# Substitutions in a nanobody designed against an addiction module antitoxin

The target was a protein annotated as an addiction module antitoxin, or possibly one domain of it.

Target sequence: MESMKLLKTLMSIKRLCVKYEIRVLKEYKKNYKKLTLKEKDLVDEIVYRLSNNETLERKYKDHKLKGEFKELRECHVKPDLLLIYQKQDDKLILTCINIGSHSELF

Starting nanobody: EVQVVESGGGLVQPGGSLRLSCAASGFTSSSSPGIIAWYRQAPGNQHERVAIIFGNGSTRYPDSVKGRFTISRDNAKNTGYLQMNSLKSEDTAVYYCARPFFNVDLMEFITYWGQGTQVTVSS

The site was mostly helical. It included the target's aromatic Tyr32 and Tyr48 and acidic Asp41, Asp44 and Glu45, alongside a strand carrying Ile22, Arg23 and Val24. Numbering is sequential along each chain and follows no antibody scheme. All structures and binding outcomes were computed, and none was measured.

## 1. Phenylalanine 54 to aspartate

Binder Phe54, in CDR2, rested against target Glu45, Tyr48 and Arg49. Aspartate here weakened predicted binding, and the starting nanobody remained the working design. The mutant could not be placed reliably, but losing the ring and bringing an acid near target Glu45 were plausible costs.

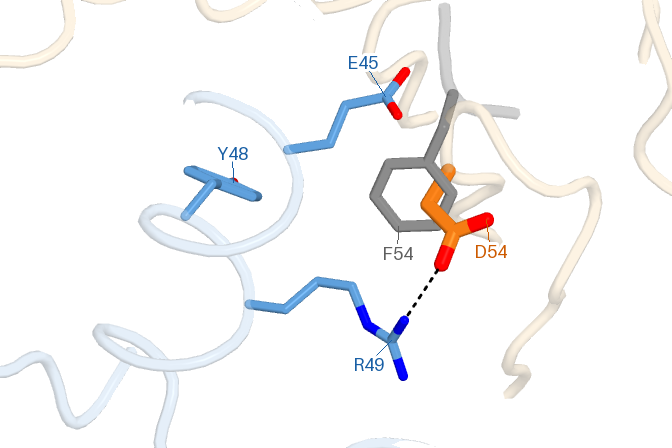
Phenylalanine 54 (gray) to aspartate (orange), with target Glu45, Tyr48 and Arg49 (blue). Only one of the repeated predictions is pictured each time, with dashes for its possible hydrogen bonds; a bond that most other predictions lack is treated as absent in the text.

## 2. Isoleucine 35 to glycine, phenylalanine 54 to tyrosine, methionine 107 to valine

Binder Ile35 (CDR1) and Phe54 both touched target Tyr48, while Met107 (CDR3) touched target Val24. With all three substituted, modeled binding held about steady, and none was kept.

Tyr54 retained the ring's contacts and hydrogen-bonded to target Glu54, Val107 spanned target Ile22 to Val24, and Gly35 made no consistent contact. Gains and losses may have canceled.

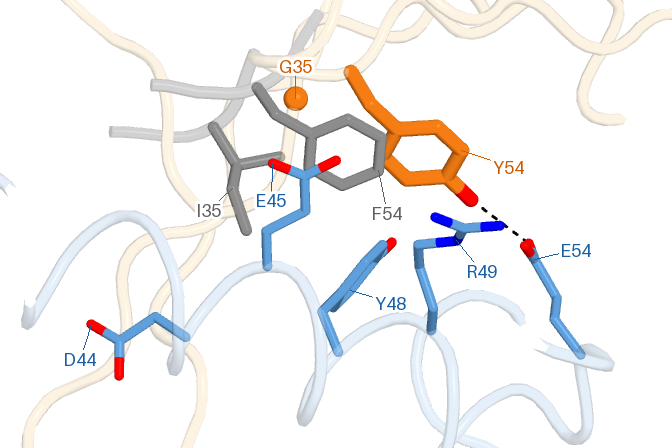
Phenylalanine 54 to tyrosine and isoleucine 35 to glycine, with target Glu45, Tyr48, Arg49 and Glu54.

## 3. Methionine 107 to tyrosine

Binder Met107 lay against target Val24. The modeled complex suggested that tyrosine loosened binding, so methionine stayed. Tyr107 reached target Val24 and Lys29, but binder Phe102 lost contact with that valine, perhaps because the bulky ring crowded CDR3.

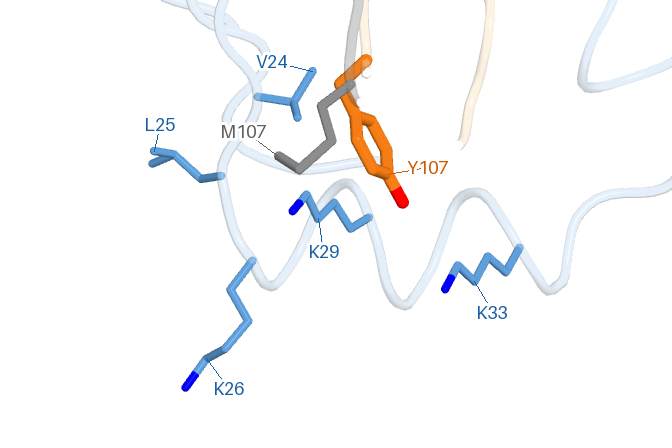
Methionine 107 to tyrosine, with target Val24 and Lys29.

## 4. Phenylalanine 54 to arginine

This substitution removed the binder ring resting on target Glu45, Tyr48 and Arg49. With arginine present, predicted binding appeared greatly diminished, and the mutant was discarded. No dependable binding geometry emerged, although lost aromatic packing and repulsion from target Arg49 may have contributed.

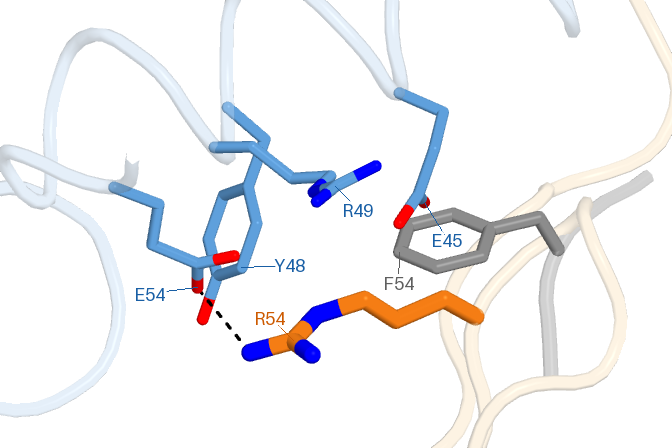
Phenylalanine 54 to arginine, with target Glu45, Tyr48, Arg49 and Glu54.

## 5. Methionine 107 to alanine

Despite its length, binder Met107 engaged only target Val24. Relative to the working design, alanine was predicted to favor complex formation strongly, and it was carried forward.

Ala107 contacted target Ile22, Arg23 and Val24. Its small methyl group probably let the loop settle closer to the strand.

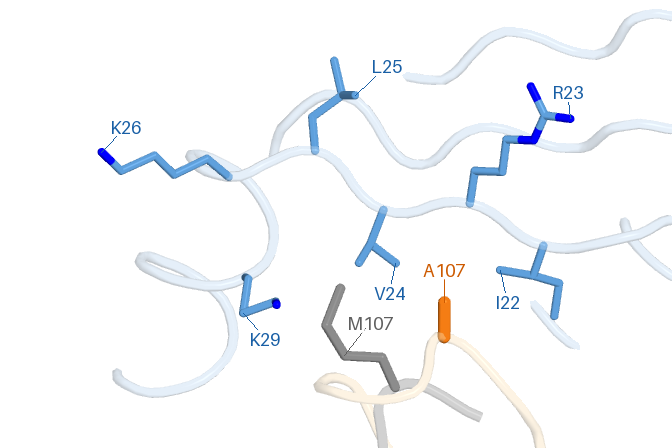
Methionine 107 to alanine, with target Ile22, Arg23 and Val24.

## 6. Alanine 107 to isoleucine

Binder Ala107 sat against target Ile22, Arg23 and Val24. Isoleucine greatly weakened predicted binding and was not retained.

Ile107 no longer touched target Ile22, and binder Phe102 lost target Tyr32, although binder Asp105 gained a salt bridge to target Lys29. As with methionine and tyrosine, excess bulk was the likely problem.

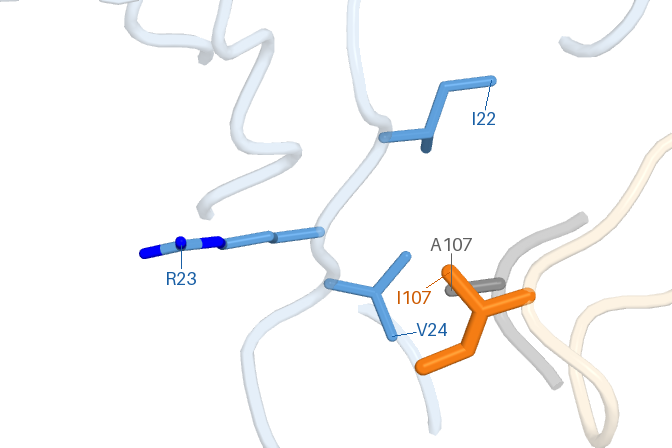
Alanine 107 to isoleucine, with target Ile22, Arg23 and Val24.

## 7. Phenylalanine 102 to leucine

Binder Phe102, in CDR3, bridged target Ile22, Tyr32 and Asp44. When leucine was tried, modeled binding dropped sharply, so phenylalanine stayed.

Leu102 kept only target Asp44, and binder Ala107 and Phe109 also lost contacts. The smaller side chain apparently could neither fill the ring's space nor support the surrounding loop.

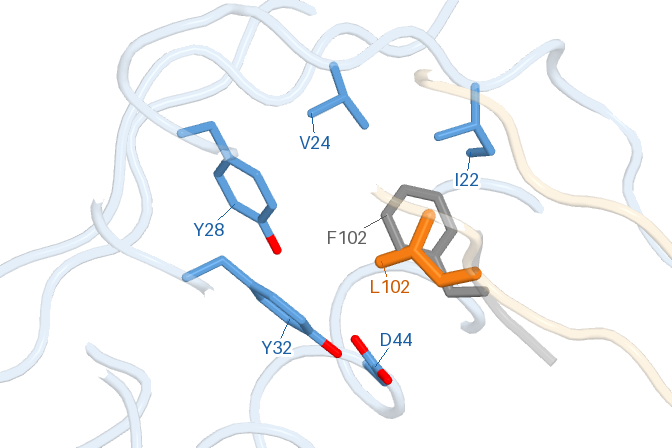
Phenylalanine 102 to leucine, with target Ile22, Tyr32 and Asp44.

## 8. Phenylalanine 109 to methionine

Binder Phe109, also in CDR3, lay among target Ile22, Asp44, Val47 and Tyr48. The model suggested that methionine loosened binding substantially, and the mutant was set aside.

Met109 kept only target Ile22 and Tyr48, while binder Ala107 lost target Ile22 and Arg23. A broad, rigid ring probably anchored the loop better than a flexible chain.

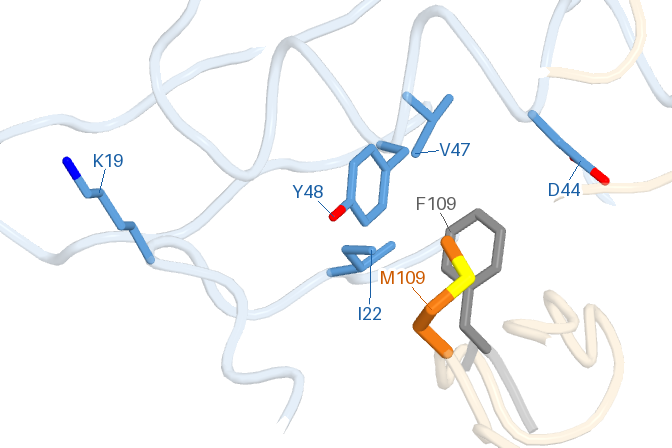
Phenylalanine 109 to methionine, with target Ile22, Asp44, Val47 and Tyr48.

## 9. Asparagine 56 to serine

Binder Asn56, in CDR2, hydrogen-bonded to target Glu45. With serine present, predicted binding appeared enhanced, and this mutant became the working design.

Ser56 bonded to the same glutamate through both its side chain and its backbone. The shorter residue may have allowed a closer approach.

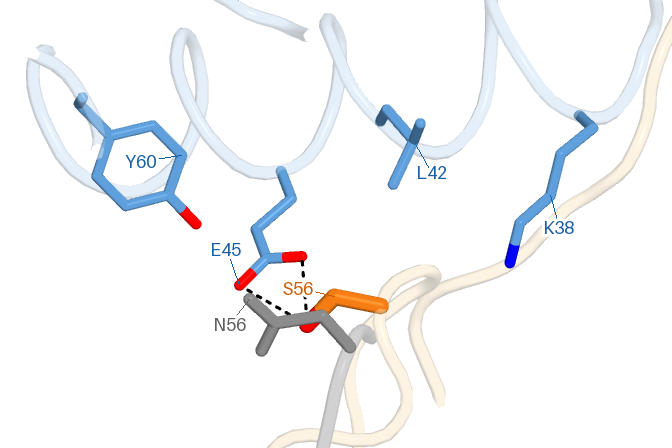
Asparagine 56 to serine, with target Leu42 and Glu45.

## 10. Isoleucine 35 to leucine

Binder Ile35 leaned on target Tyr48. Relative to the working design, leucine seemed to disfavor complex formation in the model and was not kept. Leu35 touched the same tyrosine, so the contacts did not explain the loss.

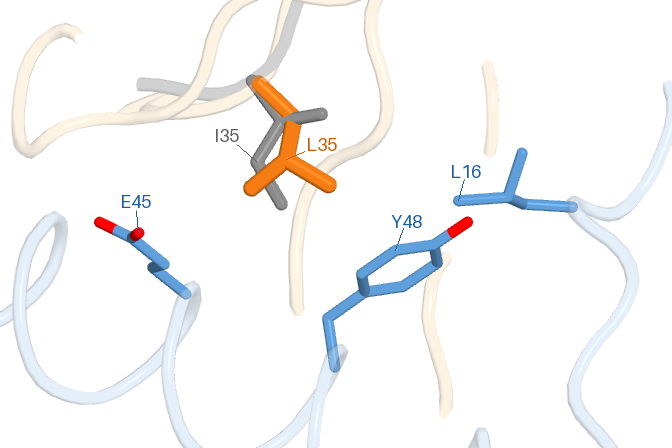
Isoleucine 35 to leucine, with the earlier binder overlaid on the new pose and target Leu16, Glu45 and Tyr48 drawn.

## 11. Phenylalanine 54 to arginine

In the binder now carrying Ser56 and Ala107, Phe54 still covered target Glu45, Tyr48 and Arg49. Arginine again greatly weakened predicted binding and was rejected.

Arg54 packed only against target Glu45 and placed its positive charge near target Arg49, supporting the explanation proposed for mutant 4.

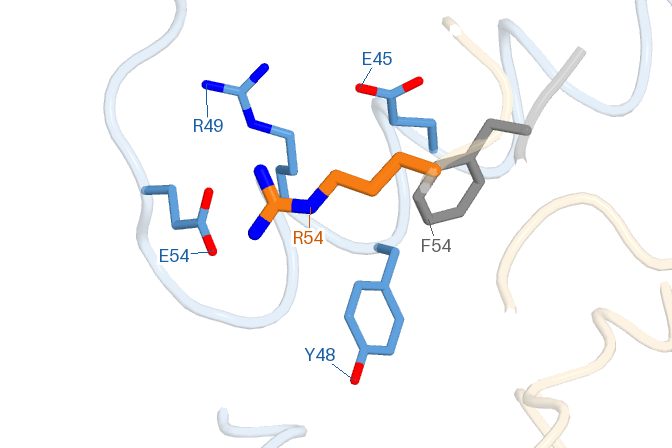
Phenylalanine 54 to arginine, with target Glu45, Tyr48, Arg49 and Glu54.

## 12. Glycine 34 to arginine, arginine 60 to asparagine, proline 100 to isoleucine

Binder Gly34 (CDR1) grazed target Asp41, and Pro100 (CDR3) rested on target Tyr48. Binder Arg60 (CDR2) formed salt bridges with target Glu54 and Glu57 but lay near target Arg49. With all three substituted, modeled binding rose, and the set was carried forward.

Arg34 contacted target Leu37 and formed a salt bridge with target Asp41. Asn60 had no stable partner, and Ile100 only brushed target Tyr48. Binder Ser58 gained a hydrogen bond to target Glu45 as binder Ser56 lost its backbone bond. Relief of repulsion at position 60 may have helped, but this mutant isolated no single cause.

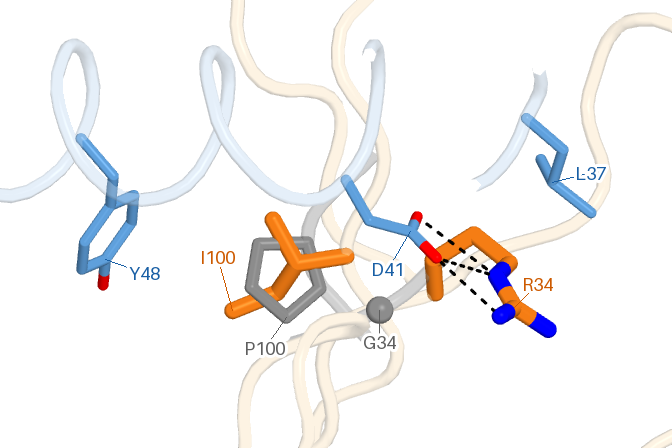
Glycine 34 to arginine and proline 100 to isoleucine, with target Leu37, Asp41 and Tyr48.

## 13. Isoleucine 52 to methionine, serine 56 to isoleucine, serine 58 to proline

In the binder's CDR2, Ile52 touched target Tyr48, and both serines hydrogen-bonded to target Glu45. The modeled complex suggested that the combined substitutions loosened binding, and none was retained.

Met52 still met target Tyr48, Ile56 met target Asp41 and Leu42, and Pro58 lay against target Glu45. Losing both hydrogen bonds to that carboxylate was a plausible cost, though the individual effects were not separated.

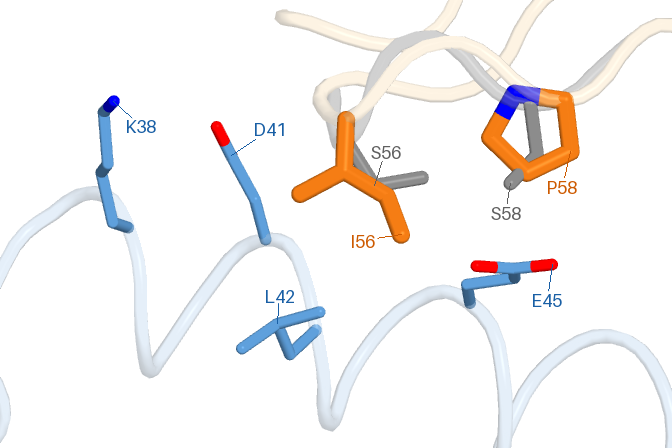
Serine 56 to isoleucine and serine 58 to proline, with target Asp41, Leu42 and Glu45.

## 14. Serine 56 to glycine

The hydroxyl of binder Ser56 bonded to target Glu45. With glycine present, predicted binding appeared essentially unaffected, and serine stayed.

Gly56 lost the bond and only skimmed target Asp41. The bond seemed dispensable here, possibly because binder Ser58 also engaged the glutamate.

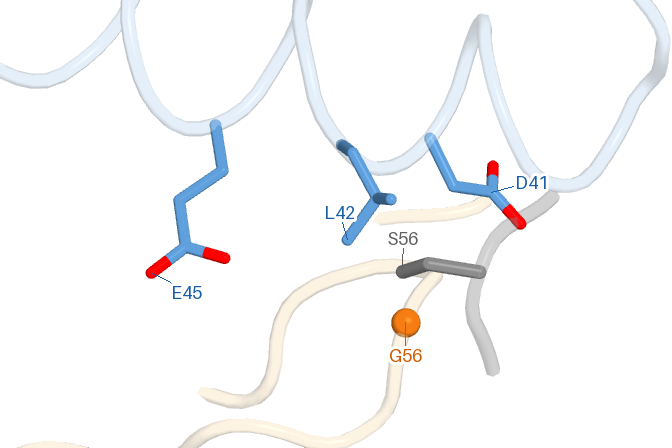
Serine 56 to glycine, with target Asp41, Leu42 and Glu45.

## 15. Arginine 34 to glycine

Binder Arg34 touched target Leu37 and paired with target Asp41. Restoring glycine seemed to leave modeled complex formation about the same, and the working design kept arginine.

The binder shifted, hydrogen-bonding to target Asp41 through its Ser32 and its Gly34 backbone, while its Ile35 regained contact with target Tyr48. These contacts may have compensated, and the gain in mutant 12 more likely came from position 60, position 100 or both.

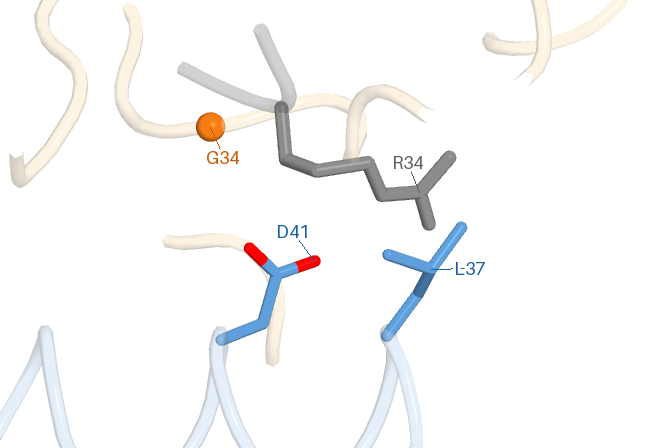
Arginine 34 to glycine, with target Leu37 and Asp41.

## 16. Serine 58 to threonine

Binder Ser58 hydrogen-bonded to target Glu45. Threonine left predicted binding roughly as it was and was not adopted. Thr58 preserved the bond and added packing against the glutamate, so the extra methyl group seemed merely tolerated.

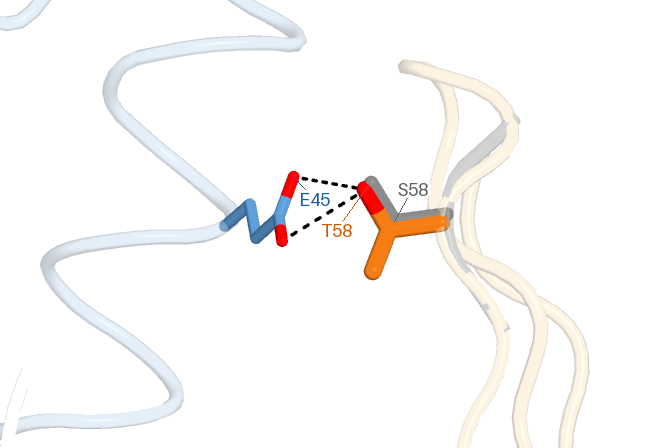
Serine 58 to threonine, with target Glu45.

## 17. Serine 56 to threonine

Binder Ser56 also bonded to target Glu45. When threonine was tried, modeled binding held about steady, and serine was retained. Thr56 kept the bond and touched target Asp41 and Leu42, consistent with a position that accepted several small residues.

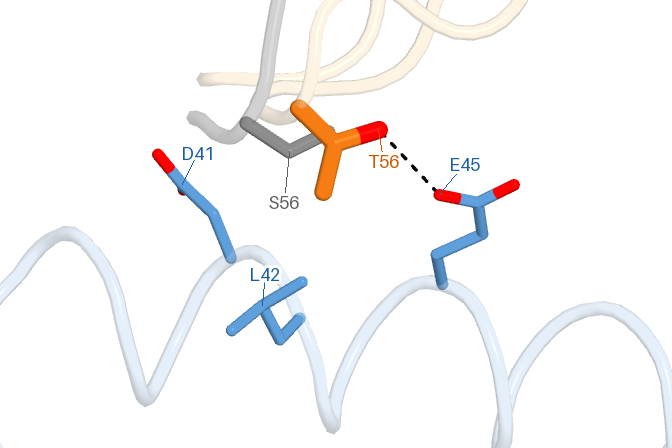
Serine 56 to threonine, with target Asp41, Leu42 and Glu45.

## Final design and target preferences

Mutant 12 was the best design overall, with a confidently modeled interface and far better predicted binding than the start. It carried glycine 34 to arginine, asparagine 56 to serine, arginine 60 to asparagine, proline 100 to isoleucine and methionine 107 to alanine.

Final nanobody: EVQVVESGGGLVQPGGSLRLSCAASGFTSSSSPRIIAWYRQAPGNQHERVAIIFGSGSTNYPDSVKGRFTISRDNAKNTGYLQMNSLKSEDTAVYYCARIFFNVDLAEFITYWGQGTQVTVSS

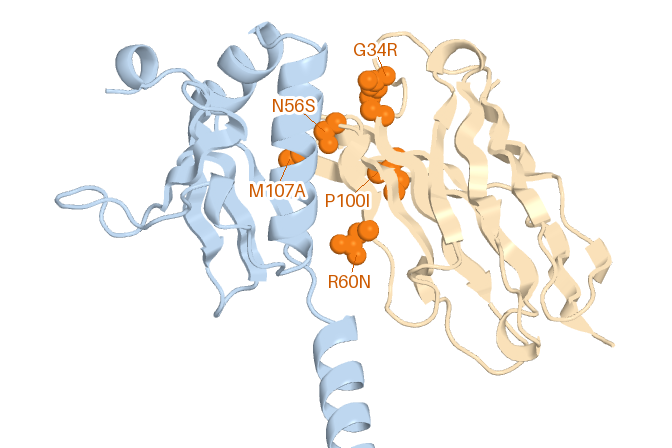
The final complex, with the target pale blue, the binder pale orange and side chains differing from the start as orange spheres.

The predictions favored an interface carried by aromatic binder residues: Phe54 against target Glu45, Tyr48 and Arg49, Phe102 between target Ile22 and Tyr32, and Phe109 against target Ile22, Val47 and Tyr48. They disfavored charged residues at binder position 54, the nonaromatic replacements tried at 102 and 109, and leucine at 35.

Around those rings, the predictions favored alanine at binder position 107, facing the target strand, and small residues at 56 and 58, probably with at least one hydrogen bond donor for target Glu45. Binder Asn60 and Ile100 were supported only jointly, and the salt bridge from binder Arg34 appeared optional. Bulky side chains at position 107 were best avoided, even hydrophobic ones.